# Fitting antibody loops to an S4 domain

How do you grip a small surface where oily side chains lie among charged ones? A binder has to cover the nonpolar patches while leaving nearby charges and backbone groups with partners or access to water. That is the problem posed by the S4 RNA-binding domain of tyrosine--tRNA ligase from Orientia tsutsugamushi.

Target sequence: IPITELLVTIGLAKTKSEGKRLIQGNGIRINNIKVNNINLVVQLHDFIDQVITVSLGKKCHILVKI

Starting antibody Fv: VH: QVQLVQSGAEVKKPGSSVKVSCKASGGSIRNSQVSWVRQAPGQGLEWMGWILPIAGKTNYAQKFQGRVIITADESSNTAYMELNSLKSEDTAVYYCAKYPYYDDSSSSAVLYFYLDIWGQGTMVTVSS VL: DIVLTQTPLSLPVSLGDQASISCRSSQSLLLIFGIYYLHWYLQKPGQSPKLLIYKVSNRASGVPDRFSGSGSGTDFTLKISRVEAEDLGVYFCSQFREGPRYTFGAGTKLELK

Every structure here is computed, and the effect of each substitution is inferred from a model's assessment of the interface rather than measured.

Binder residues carry H: for the heavy chain or L: for the light chain, and target residues have no prefix. Numbering is sequential along each chain. Each design is made from the best so far, called the parent.

At the start, CDR-H3 pairs its backbone with the target strand at H61 and L63. CDR-H2 reaches G11, E18 and C60, while the light chain meets the helix around T9 and a patch around F47.

## 1. What happens with H:L52P, L:I32Y and L:F33A?

The design ranks worse than its parent. In CDR-L1, L:I32 rested against I1 and F47, and L:F33 against Q43, L44 and F47. H:L52 in CDR-H2 only grazed I10, L12 and I62. Alanine may leave a nonpolar patch uncovered, and proline may distort its loop, but the model offers no reliable pose in which to check.

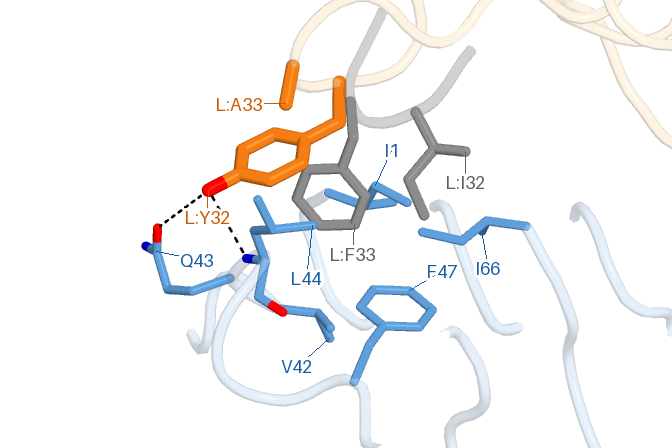
L:I32Y and L:F33A near I1, L44 and F47, with old side chains gray, new ones orange and target residues blue. The close-ups each come from a single predicted structure, whose polar contacts are dashed; the text goes by what most predictions agree on, which may be fewer bonds.

## 2. How does CDR-H3 take H:S107G, H:V110L and H:L111D?

Together they are predicted to impair binding. H:S107 was peripheral, H:V110 lay against L63 and K65, and H:L111 against I10 and I62. The new placement is uncertain. Putting a carboxylate between two isoleucines is a plausible cost, though this design does not isolate it.

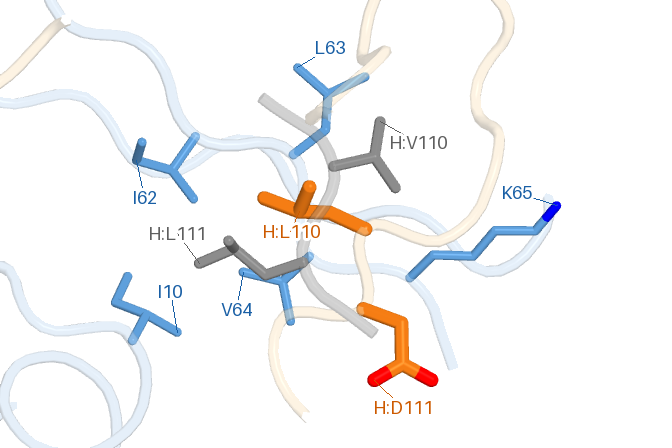
H:L111D and H:V110L laid onto the parent's pose, beside I10, I62, L63 and K65.

## 3. What does H:Y112W do?

It is predicted to be harmless but no help, so the parent stays. This CDR-H3 tyrosine both touched and hydrogen-bonded to K65. Tryptophan keeps only the packing, which suggests that the bond contributes little.

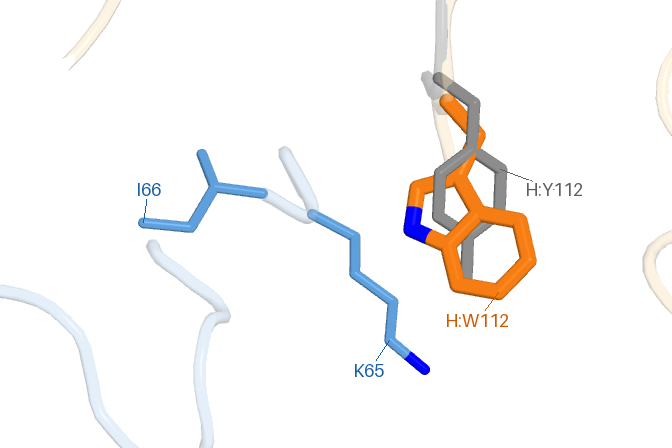
H:Y112W beside K65 and I66.

## 4. What about H:N59Y, H:S108Q and L:K55I?

Expect a weaker binder. H:N59 and H:S108 merely brushed K14 and H61, respectively, while L:K55 in CDR-L2 donated a hydrogen bond to the I66 backbone. An isoleucine side chain cannot do that, but without a dependable pose the cause remains open.

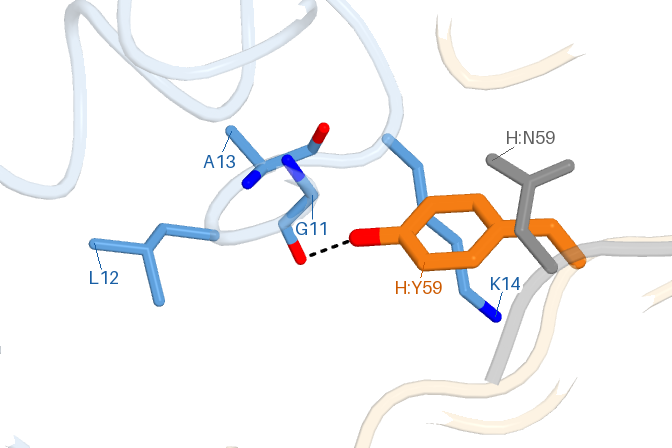
H:N59Y near G11, L12, A13 and K14.

## 5. How do H:L52Y, H:S108E and L:R97M fare?

This combination ranks worse, and the model cannot place it with confidence. Both heavy-chain positions had only glancing contacts, whereas L:R97 in CDR-L3 formed a salt bridge with E5. Methionine gives up that charge, though tyrosine's bulk or the added glutamate could equally be responsible.

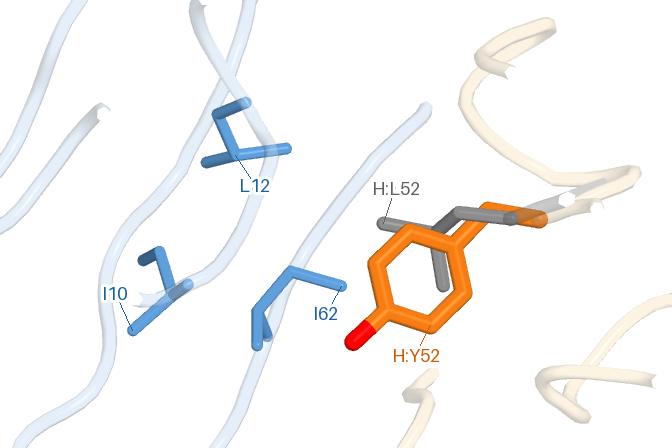
H:L52Y near I10, L12 and I62.

## 6. What follows from H:Y112A?

The substitution is predicted to improve binding, and this design becomes the parent. Alanine hardly reaches K65, but neighboring H:L111 gains a backbone hydrogen bond with it. H:K57 also settles against L12 and L:F33 against I1, while H:F113 loses its packing on T9.

Compare tryptophan, which kept a large ring here and gained nothing. Removing bulk may let CDR-H3 pair further along the target strand.

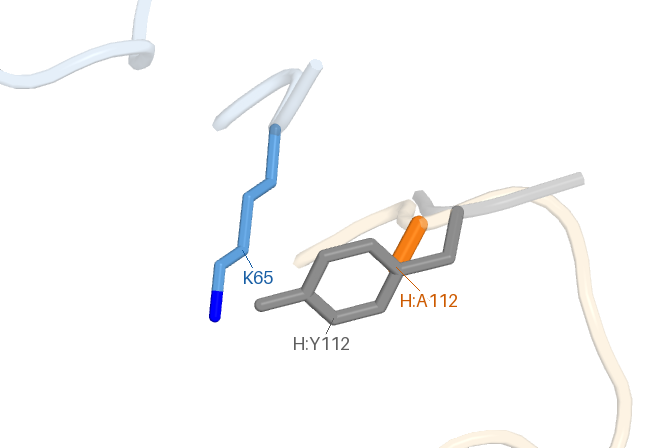
H:Y112A beside K65.

## 7. How does CDR-L3 respond to L:P100D?

The design ranks far worse. Aspartate lies against T9 just as proline did, so the contacts do not explain the drop. One possibility is that a negative charge sits poorly near the backbone carbonyls at the end of this helix.

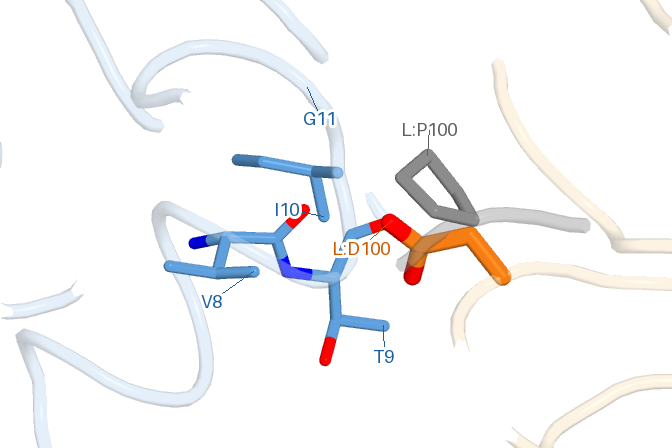
L:P100D beside V8, T9, I10 and G11.

## 8. What is the effect of H:F113I?

It is predicted to be very harmful. The CDR-H3 phenylalanine spanned I10 on the helix and V64 on the strand, and with isoleucine no convincing pose emerges. Both residues are hydrophobic, so the ring's reach and flat shape probably matter.

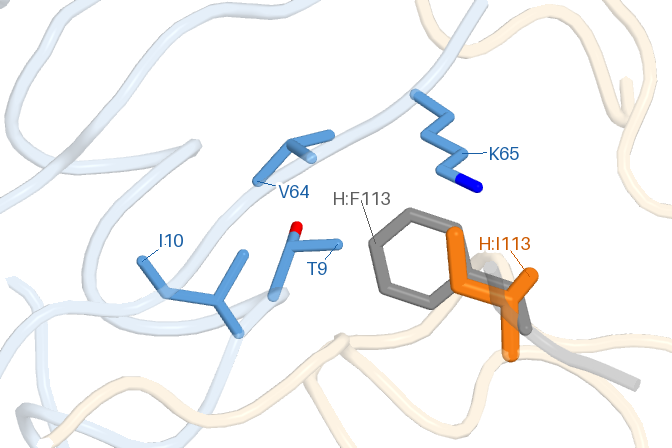
H:F113I near T9, I10, V64 and K65.

## 9. Where does L:P100H lead?

It ranks about level with the parent and is not kept. Histidine trades proline's contact with T9 for packing on I10 and a hydrogen bond to that residue's backbone. The position evidently has room, so size alone is unlikely to explain the aspartate result.

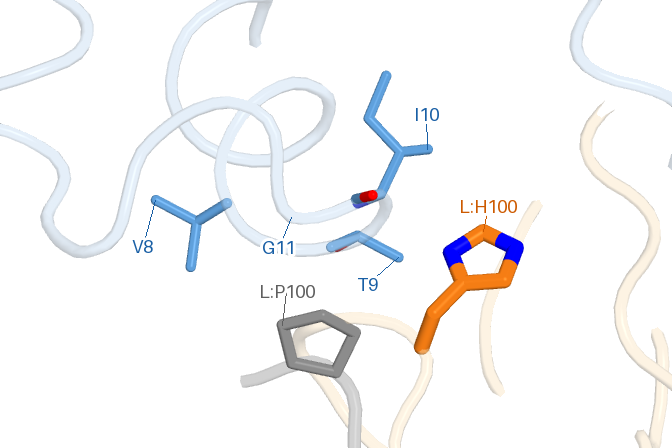
L:P100H beside V8, T9, I10 and G11.

## 10. What does H:K57H do in CDR-H2?

It is predicted to impair binding. Histidine stays against L12 and hydrogen-bonds to the G11 and L12 backbone, but lysine's salt bridge with E18 disappears, as does the contact of L:F33 with I1. A shorter, mostly neutral side chain seems a poor replacement for a long, positive one.

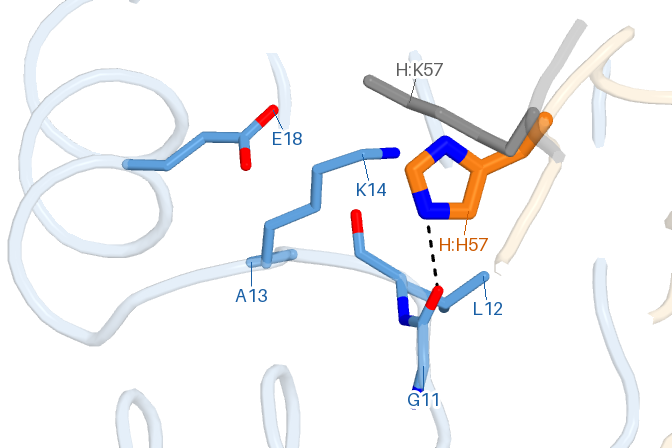
H:K57H near G11, L12 and E18.

## 11. And L:P100A?

This design ranks better and becomes the parent. Where proline packed against T9, alanine makes a backbone-to-backbone hydrogen bond with it. Proline lacks an amide hydrogen, so replacing it frees a donor. Aspartate and histidine have that donor too, which suggests that a small, neutral side chain helps the loop use it.

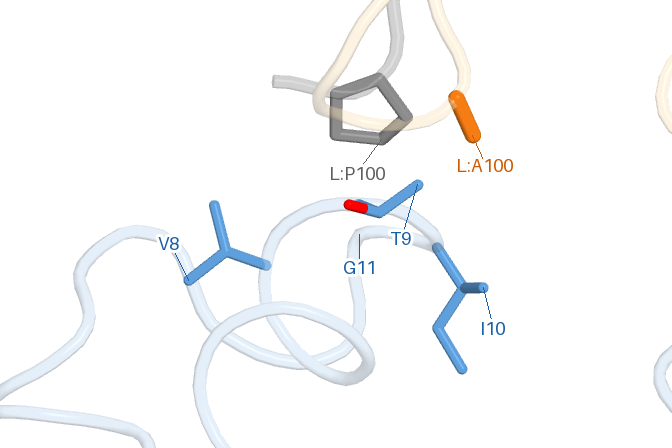
L:P100A beside V8, T9, I10 and G11.

## 12. What comes of H:I54R, L:F33R and L:F96N?

The result is expected to be a weaker binder, and it docks differently. H:I54 lay on C60, whereas H:R54 meets V8, T9 and G11. L:R33 bonds to the F47 backbone in place of phenylalanine's broad cover of I1, Q43, L44 and F47, and L:N96 finds no lasting partner. Exchanging nonpolar contacts for charges may undermine the original pose.

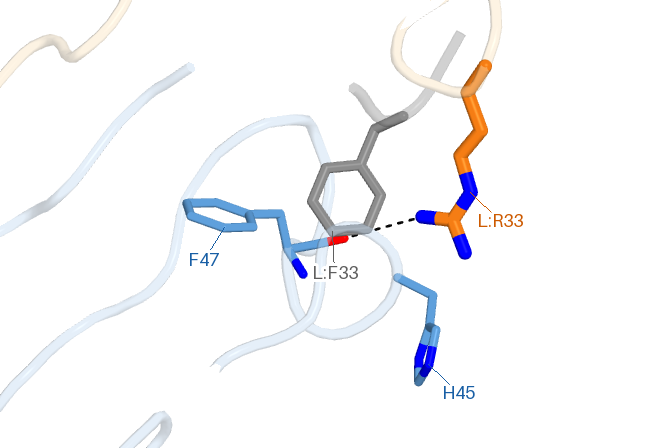
L:F33R near H45 and F47, with the parent laid onto the new pose.

## 13. How do H:T58N, H:Y99R and L:F96L compare?

They are predicted to impair binding severely. H:N58 skims K14 as threonine did, while the faint contacts of H:Y99 with K65 and L:F96 with T9 fade away. Such small changes do not explain so large a loss. Perhaps the rings support their loops, or arginine repels K65.

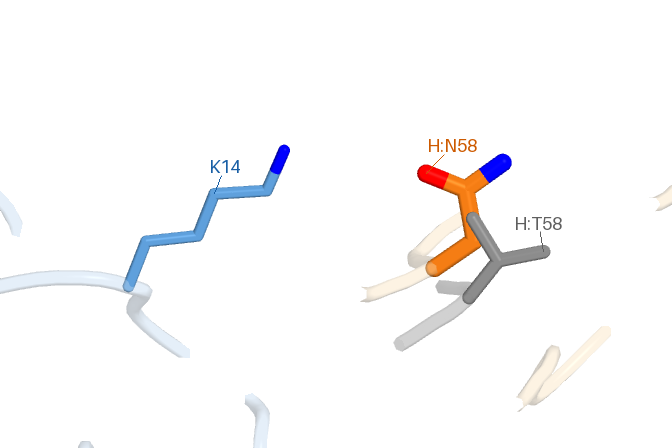
H:T58N beside K14.

## 14. What happens with L:I32L, L:F96Y and L:E98S?

The set is predicted to be helpful and is carried forward. L:L32 keeps I66 and adds T9, L:Y96 hydrogen-bonds to the T9 backbone, and L:S98 has no stable contact. Elsewhere, H:Y99 gains a bond to K65 and L:F33 reaches V42. Tyrosine plausibly helps by adding a hydroxyl while preserving the ring, but the credit belongs to the group.

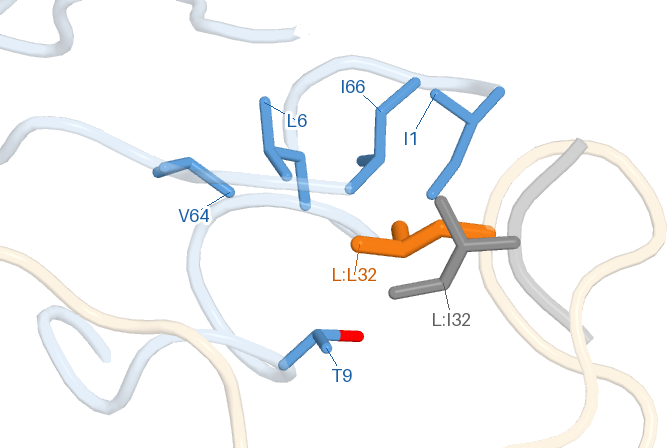
L:I32L near L6, T9, V64 and I66.

## 15. What about H:L52K, H:L111I and L:L31F?

This design ranks far worse, and its pose shifts. H:K52 loses leucine's packing on I62. H:I111 moves from I10 and I62 to V64 and I66, giving up the backbone pairing with L63, and L:F31 loses hold of T9. A charge near I62 or altered side-chain shapes may push the loops out of register.

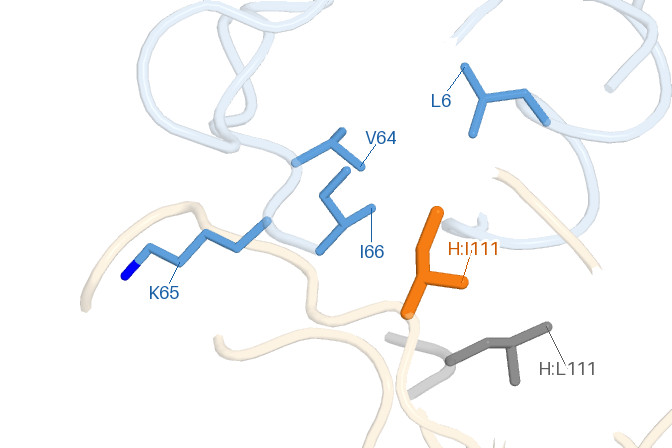
H:L111I near L6, V64, K65 and I66, with the parent laid onto the new pose.

## 16. How do H:K57R, L:Y37F and L:R97T fare?

The design is expected to be a stronger binder and becomes the parent. H:R57 preserves the E18 salt bridge and a bond to the L12 backbone. L:F37 and L:T97 touch the target only lightly, but L:Y96 now packs against T9 and L:S98 bonds to it through its backbone. L:R97 had already lost its steady contact, so replacing it may let CDR-L3 settle, although no substitution is tested alone.

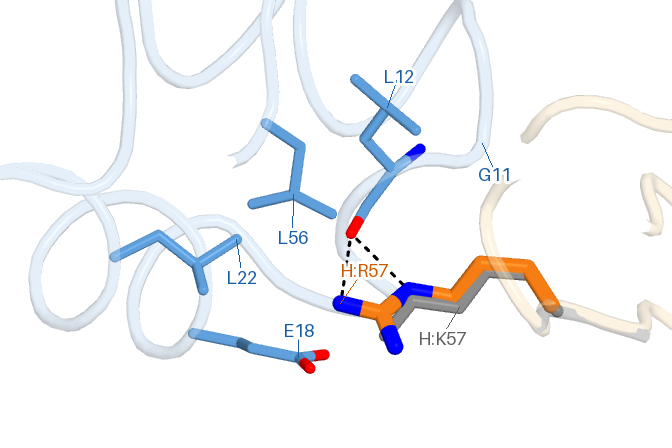
H:K57R near G11, L12, E18 and L22.

## 17. What follows from H:A112L, L:I35V and L:F37T?

They are predicted to be strongly harmful, so the parent stays. H:L112 presses on K65. In CDR-L1, L:V35 keeps contact with I66 while L:T37 loses it. Despite new light-chain packing on L6 and T9, H:Y99 loses its bond to K65 and H:F113 its packing on I10. Renewed bulk at H:112 may disturb CDR-H3, but the light-chain changes could contribute.

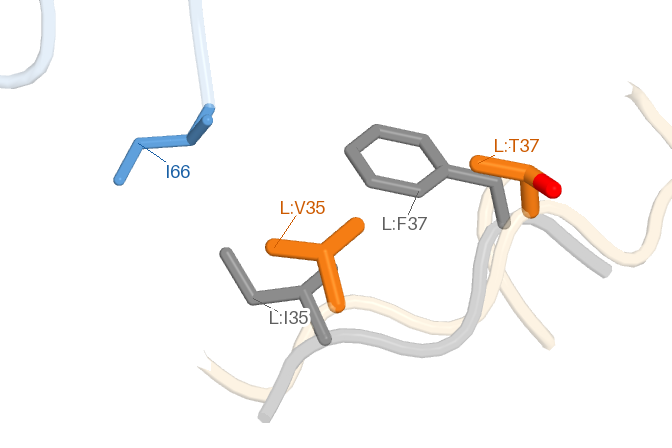
L:I35V and L:F37T beside I66.

## What this target wants

Design 16 is the best overall and ranks far better than the start, with a confidently predicted interface. It carries H:K57R, H:Y112A, L:I32L, L:Y37F, L:F96Y, L:R97T, L:E98S and L:P100A.

Final design: VH: QVQLVQSGAEVKKPGSSVKVSCKASGGSIRNSQVSWVRQAPGQGLEWMGWILPIAGRTNYAQKFQGRVIITADESSNTAYMELNSLKSEDTAVYYCAKYPYYDDSSSSAVLAFYLDIWGQGTMVTVSS VL: DIVLTQTPLSLPVSLGDQASISCRSSQSLLLLFGIYFLHWYLQKPGQSPKLLIYKVSNRASGVPDRFSGSGSGTDFTLKISRVEAEDLGVYFCSQYTSGARYTFGAGTKLELK

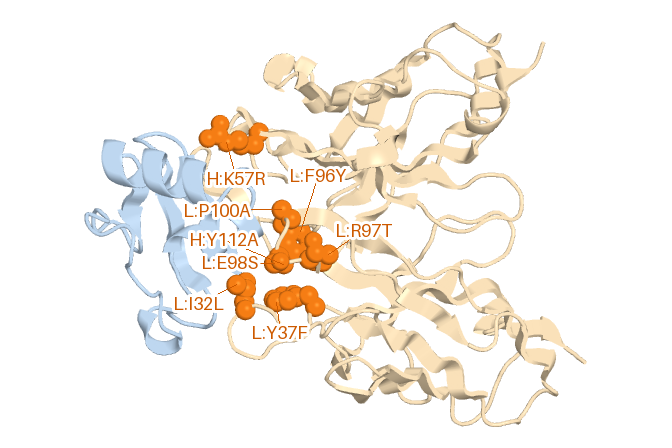
The final complex, with the target pale blue, the binder pale orange and side chains that differ from the start as orange spheres.

The predictions favor a CDR-H3 that pairs with the target strand from H61 to K65 through the backbones of H:A109 and H:L111. They prefer leucine at H:111 against I10 and I62, an aromatic ring at H:113 across I10 and V64, and a small residue at H:112.

Around that core, they favor a long, positive side chain at H:57 for E18, and nonpolar cover from H:L52, H:I54 and L:F33. Near T9, alanine at L:100 is preferred, as is tyrosine at L:96 in combination. The evidence is clearest for H:57, H:112, H:113 and L:100, which were each changed alone.

The same predictions argue against aspartate at L:100, removing the H:113 ring, giving up the E18 salt bridge and, less certainly, placing charges on the nonpolar patches.